# Tuning a minibinder against a DUF4258 protein

Our target is a DUF4258 domain-containing protein from Chloroflexota.

Target sequence: MPADRRIVFTEYARMRMHQRDIGEGEARVALAASSSRHRRRKDGRSEVTERFGRRTLLVVYRYGGQTITVINAMWK

Starting minibinder: GEEEEERELLKMVARMPTLAGQINYAENMIFITREAAEYVKEIGDMKRYKKNKRHLALYKKILRRLKALQ

All the structures and outcomes we will look at are computed predictions, and none comes from an experiment.

## E35A

We begin with E35A, and predicted affinity decreases. In the starting design, our baseline, Glu35 sits on the binder's second helix and rests against the target's Arg28. Alanine gives up both the reach and the negative charge that suit an arginine neighbor. That may explain the drop, but the variant cannot be placed reliably on the target, so we can only reason from the old contact.

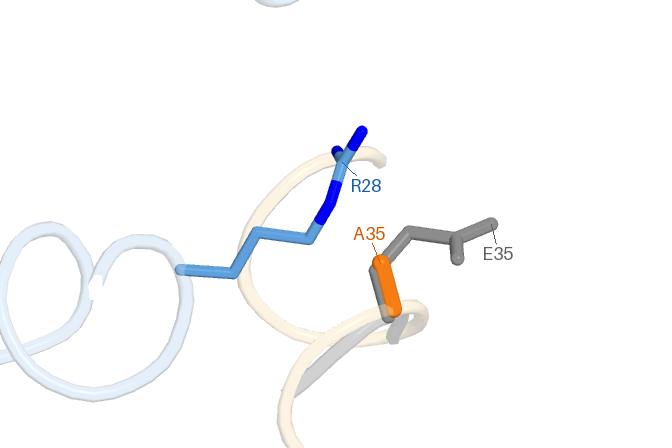
E35A beside the target's Arg28, with the old side chain in gray, the new one in orange and target residues in blue. Here and below, any dashes link polar atoms that lie close in one sampled model; some don't hold up in repeat predictions, and the text doesn't count them.

## N24D

N24D is a poorer predicted binder. The binder's Asn24, earlier on the same helix, hydrogen bonds to the target's Tyr63 and lies against its Gln66. Aspartate has nearly the same shape, but it is charged and its side chain cannot donate a hydrogen bond. The neutral amide may matter here, although the new binding arrangement is too uncertain to check.

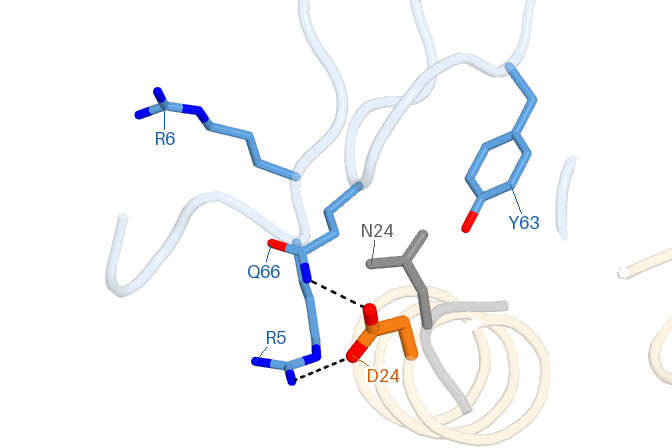
N24D with the target's Arg5, Arg6, Tyr63 and Gln66.

## Y39Q

With Y39Q, predicted affinity falls. The binder's Tyr39, farther along the second helix, covers Gly25, Glu26 and Val29 on a target helix. Glycine has no side chain, so it leaves room for a broad ring to lie close. A slender glutamine probably covers that patch less well, though no dependable structure of this complex emerges.

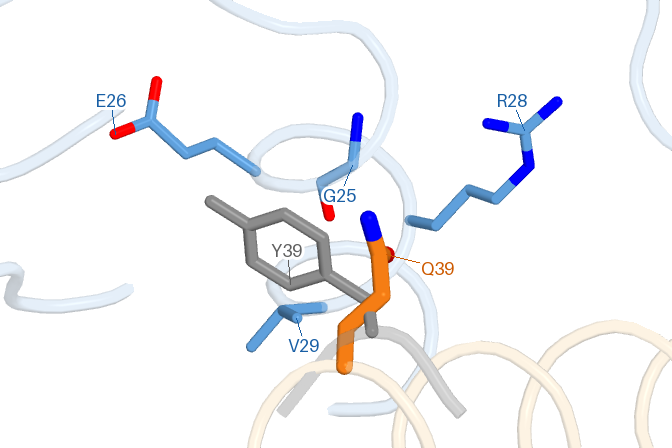
Y39Q with the target's Gly25, Glu26, Arg28 and Val29.

## M12L/Y39Q

Combining M12L with Y39Q also gives a poorer predicted binder than the baseline, and this time we can inspect the contacts. On the binder's first helix, Leu12 touches the target's Ser35 and His38 just as methionine does. The binder's Gln39 keeps the target's Gly25 but loses Glu26 and Val29. That shrunken footprint is the likelier cause, since Y39Q is already unfavorable alone.

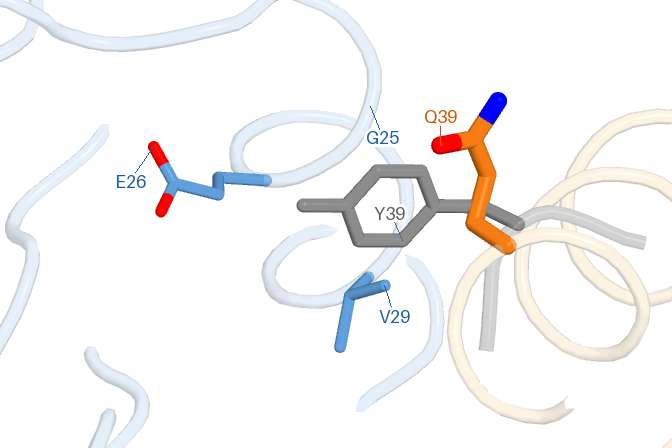
Y39Q next to the target's Gly25, Glu26 and Val29.

## F31I/Y39E

For F31I/Y39E, predicted affinity decreases sharply. The binder's Phe31, in the middle of the second helix, normally leans on the target's Asp4, Arg6 and Ile7. This variant removes both that ring and the one at position 39, and could bring a negative charge near the target's Glu26. With the complex left uncertain, we cannot divide the loss between the mutations.

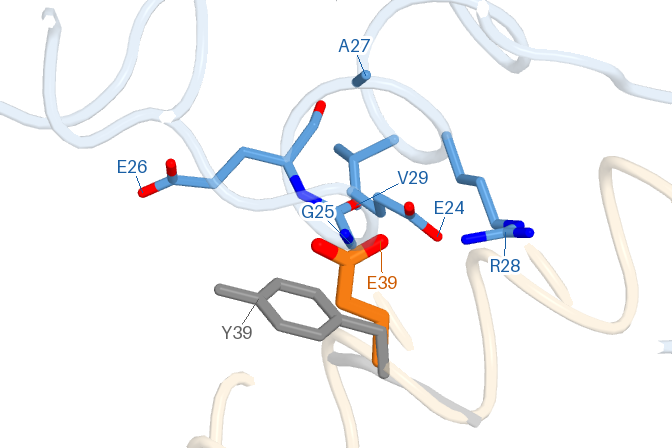
Y39E, overlaid on the baseline's pose, with the target's stretch from Glu24 to Val29.

## T33G/R48A

T33G/R48A is a much poorer predicted binder, and its position on the target is unresolved. The binder's Thr33 only grazes the target's Ala32, but glycine in its place could loosen the second helix. Arg48, on the binder's third helix, does far more. It lies against the target's Val29, forms a salt bridge with Glu50 and hydrogen bonds to the backbone of Arg51. Alanine cannot supply those polar interactions, so either mutation could be costly.

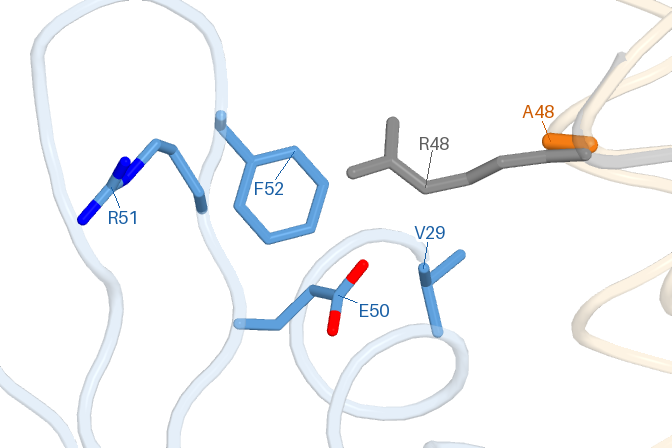
R48A, superimposed on the baseline's pose, with the target's Val29, Glu50, Arg51 and Phe52.

## A36I

The single mutation A36I brings a large decrease in predicted affinity. Ala36, on the binder's second helix, sits directly against the target's Val29. A larger hydrophobic residue can help where there is a cavity to fill, but here the branched isoleucine may simply crowd the two helices. No trustworthy arrangement is found, so the clash remains an inference.

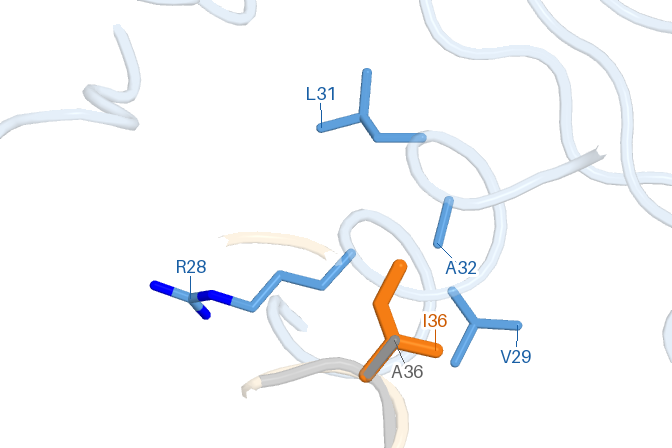
A36I, placed in the baseline's pose, with the target's Arg28, Val29, Leu31 and Ala32.

## N24Q

Back at position 24, N24Q lowers predicted affinity. The binder's new glutamine still touches the target's Gln66, but the hydrogen bond to its Tyr63 is gone. We have kept the amide and added just one methylene group, which suggests that length matters here as well as chemistry.

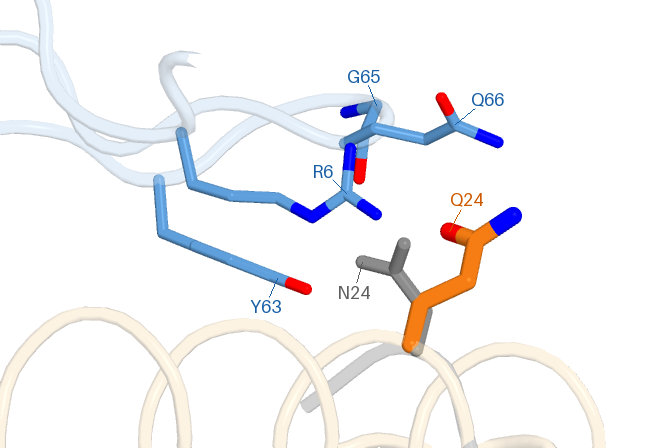
N24Q with the target's Arg6, Tyr63, Gly65 and Gln66.

## F31E/Y39Q

Next comes F31E/Y39Q, a far poorer predicted binder. Again the binder loses the ring beside the target's Asp4, Arg6 and Ile7, along with the ring over its Gly25, Glu26 and Val29. The drop exceeds that of Y39Q alone, so F31E seems to add to the cost in this particular combination. The modelled complex is too doubtful to show how.

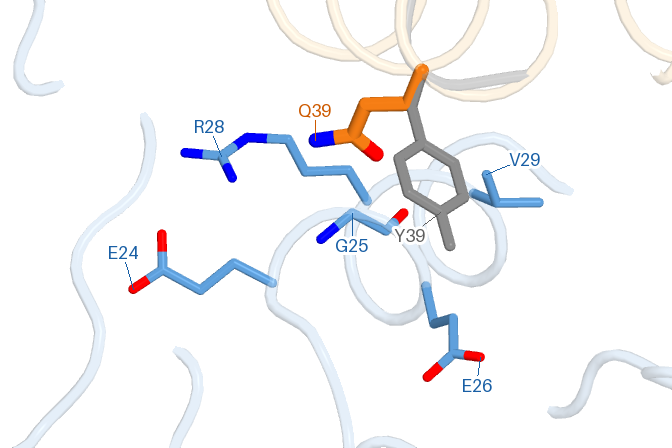
Y39Q, overlaid on the baseline's pose, with the target's Glu24, Gly25, Glu26, Arg28 and Val29.

## Y39F/R48H

Predicted affinity drops steeply with Y39F/R48H. Phenylalanine keeps the ring at binder position 39 and removes only the hydroxyl. Histidine at 48 is the bigger departure: it is shorter than arginine and usually neutral, so it is ill suited to a salt bridge with the target's Glu50. We might suspect the histidine, but we have neither a reliable structure nor either mutation alone.

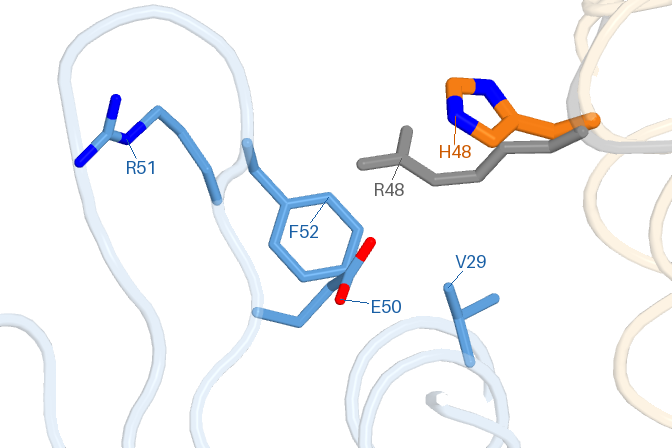
R48H, set into the baseline's pose, with the target's Val29, Glu50, Arg51 and Phe52.

## F31L/I32M

F31L/I32M makes a much poorer predicted binder, with no clear placement on the target. The binder's Ile32 normally nestles among the target's Ile7, Leu31, Ala32 and Ile68. Methionine is longer and more flexible, while leucine next door replaces the flat ring of the binder's Phe31. Both new residues are hydrophobic, so hydrophobicity alone appears insufficient, and shape probably counts too.

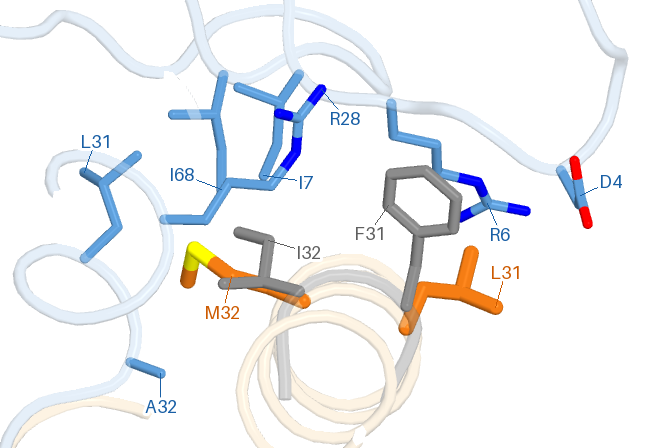
F31L/I32M with the target's Asp4, Arg6, Ile7, Arg28, Leu31, Ala32 and Ile68.

## E8R/Y39H

When we try E8R/Y39H, predicted affinity decreases greatly. Glu8, on the binder's first helix, hydrogen bonds to the target's Ser35, and arginine reverses its charge near an arginine-rich stretch of the target. Histidine at binder position 39 offers a smaller, more polar ring than tyrosine. Both are plausible liabilities, but the variant's contacts cannot be established.

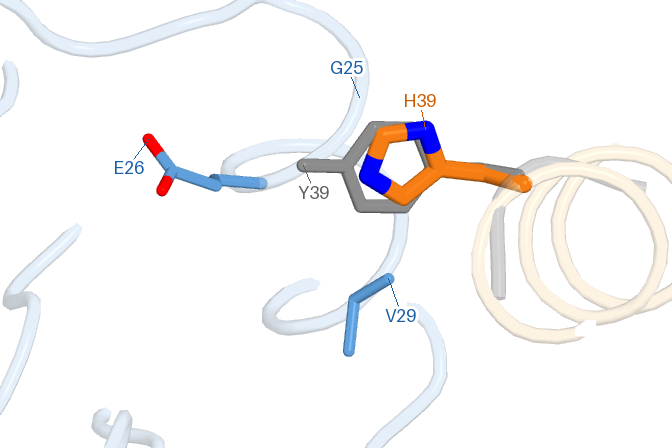
Y39H with the target's Gly25, Glu26 and Val29.

## E35A/Y39H

E35A/Y39H is also a poorer predicted binder. The binder's Ala35 hardly reaches the target's Arg28, which fits our reading of E35A alone. Its His39 retains the target's Gly25 and Val29 but lets go of Glu26. Both sites are less well covered, and both may contribute to the decrease.

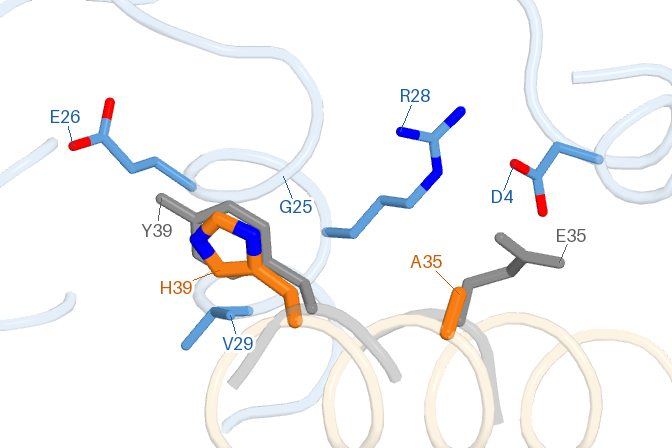
E35A/Y39H with the target's Asp4, Gly25, Glu26, Arg28 and Val29.

## M16E

With M16E, predicted affinity increases. Met16, in the loop between the binder's first two helices, simply rests on the target's Tyr63. Glutamate hydrogen bonds to that tyrosine and forms a salt bridge with the target's Arg40, so charge pairing is a reasonable explanation.

The surroundings shift as well. The binder's Asn24 leaves the target's Tyr63 and Gln66 for a hydrogen bond with Arg5, and the binder's Glu27 forms a salt bridge with that same arginine. The binder's Glu8 loses its hydrogen bond to the target's Ser35. We carry M16E forward as the new baseline.

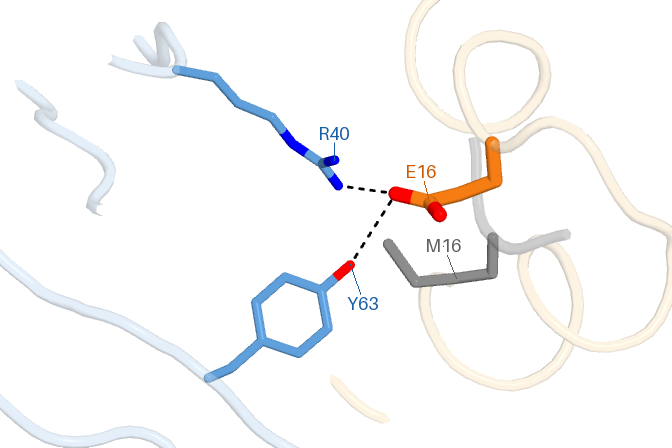
M16E with the target's Arg40 and Tyr63.

## N24D/Y25F

Against that baseline, N24D/Y25F is a poorer predicted binder. The binder's Asp24 trades hydrogen bonds to the target's Arg5 and Gly65 backbone for a salt bridge with Arg5, hydrogen bonds to Tyr63 and contact with Gln66. Where the binder's Tyr25 only brushes the target's Tyr63, Phe25 lies against it and makes a backbone hydrogen bond.

Locally this looks attractive, and the new contacts do not explain the decrease. There are losses elsewhere, though: the binder's Glu16 gives up its hydrogen bond to the target's Tyr63, and the binder's Phe31 and Arg48 part from the target's Ile7 and Phe52, respectively.

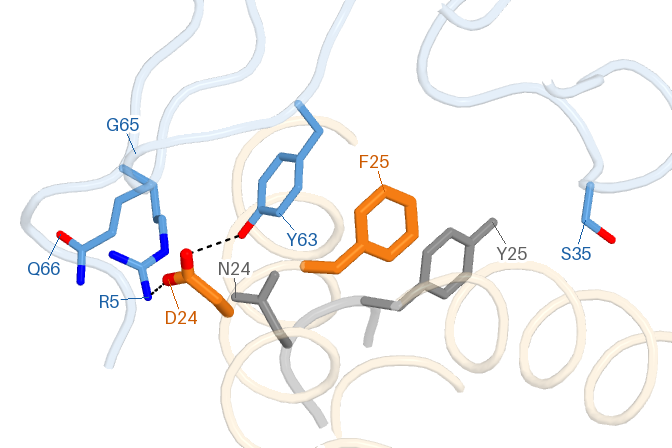
N24D/Y25F with the target's Arg5, Ser35, Tyr63, Gly65 and Gln66.

## R48M/K51L

R48M/K51L causes a large fall in predicted affinity and leaves the binding arrangement in doubt. Both mutations remove a positive charge from the binder's third helix, where Lys51 has only a glancing contact with the target's Ser34. Methionine at 48 might still lie against the target's Val29 and Phe52, but it cannot replace arginine's bonds to Glu50 and the Arg51 backbone. Alanine, histidine and methionine at 48 all accompany large decreases, which points to the arginine, although each comes with a second mutation.

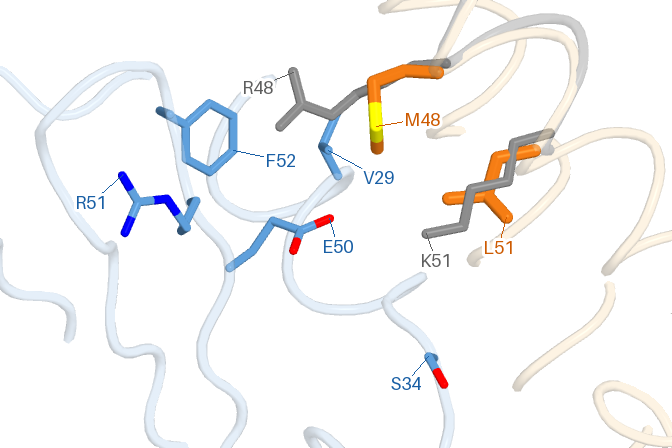
R48M/K51L with the target's Val29, Ser34, Glu50, Arg51 and Phe52.

## Y25F/N52F

Y25F/N52F is a better predicted binder. Asn52, on the binder's third helix, scarcely meets the target's Ala32, whereas phenylalanine there covers both Val29 and Ala32. A hydrophobic ring is a natural match for these exposed nonpolar side chains. Meanwhile the binder's Phe25 and Asn28 settle against the target's Tyr63, and the binder's Glu16 loses its hydrogen bond to it.

It is tempting to credit N52F, but neither mutation is tested alone. Both join M16E in the baseline.

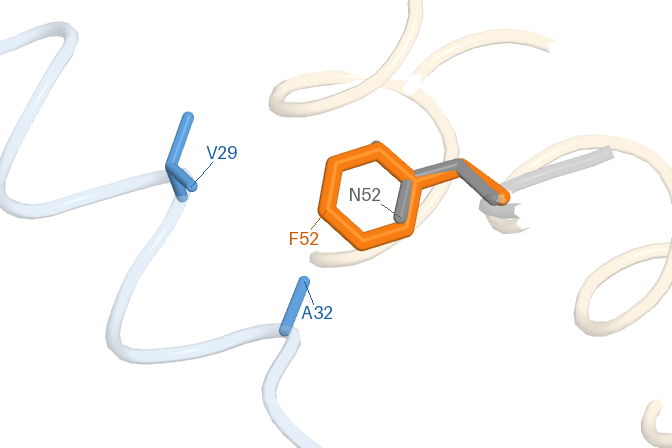
N52F with the target's Val29 and Ala32.

## N28I/F31E

N28I/F31E increases predicted affinity. Asn28, on the binder's second helix, hydrogen bonds to the target's Arg5 and touches Tyr63 and Ile68. Isoleucine leaves the arginine and lies against the target's Tyr63, Thr67 and Ile68, a largely nonpolar strand surface. At binder position 31, phenylalanine's contacts with the target's Arg5, Arg6 and Ile7 give way to a glutamate that rests on Arg6 and forms a salt bridge with it.

Nearby, the binder's Gly21 gains a backbone hydrogen bond to the target's Tyr63, and the binder's Asn24 moves from the target's Arg5 and Gly65 back to Gln66.

Recall that F31E with Y39Q gives a far poorer predicted binder. Here Tyr39 is intact, and Ile28 may supply packing that makes the ring at 31 dispensable, though we cannot separate the two mutations. We keep both.

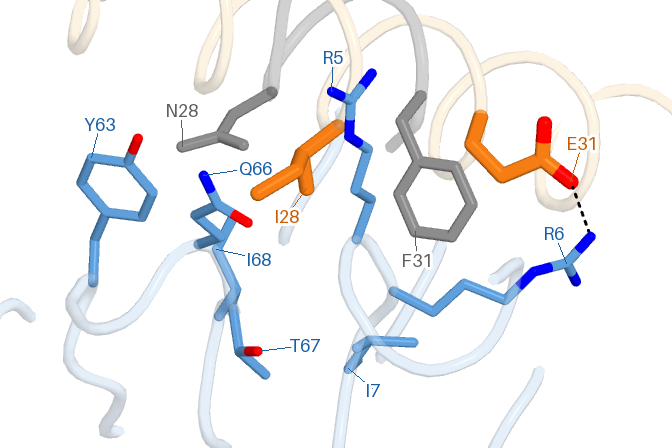
N28I/F31E with the target's Arg5, Arg6, Ile7, Tyr63, Gln66, Thr67 and Ile68.

## The resulting design

The best design carries M16E/Y25F/N28I/F31E/N52F. It is a far better predicted binder than the starting design, and its interface is modelled with confidence.

Final sequence: GEEEEERELLKMVAREPTLAGQINFAEIMIEITREAAEYVKEIGDMKRYKKFKRHLALYKKILRRLKALQ

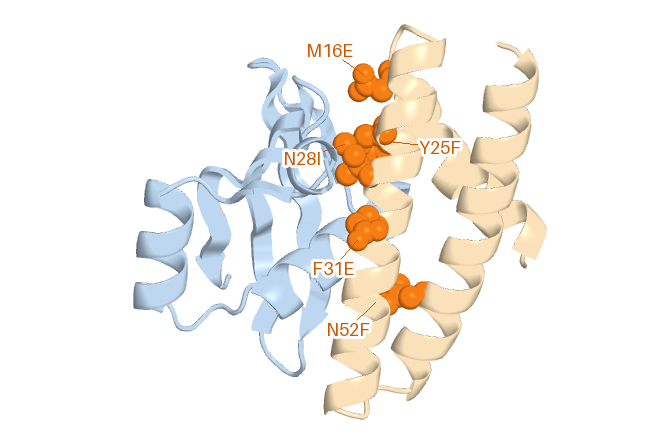
The whole final complex, with the target in pale blue, the binder in pale orange and the side chains that differ from the start as orange spheres.

## What this target wants from a binder

The predictions favor close, well-shaped packing on the target helix around Val29 and Ala32. On the binder, that means a broad tyrosine ring at 39, a small alanine at 36, isoleucine at 32 and phenylalanine at 52. A second patch, around the target's Tyr63 and Ile68, suits the binder's Phe25 and Ile28, with Asn24 supplying a hydrogen bond. The binder's Glu8 and Met12 add contacts at the target's Ser35.

Around this packing, the predictions favor complementary charges. The binder's Glu31 pairs with the target's Arg6, its Glu35 with the target's Arg28, and its Arg48 with the target's Glu50. Glutamate is also favored at binder position 16, although in the final model it rests on the target's Tyr63 without the earlier salt bridge to Arg40. The binder's Arg15 lies near that target arginine, a possible repulsion that remains untested.

Single mutations argue against bulk at binder position 36, alanine at 35, glutamine at 39, and aspartate or glutamine at 24. Paired mutations caution against replacing the binder's Arg48 or Ile32. The support for Phe25, Ile28, Glu31 and Phe52 likewise comes from pairs, so the predictions favor them in this combination, and we should not assume each would help alone.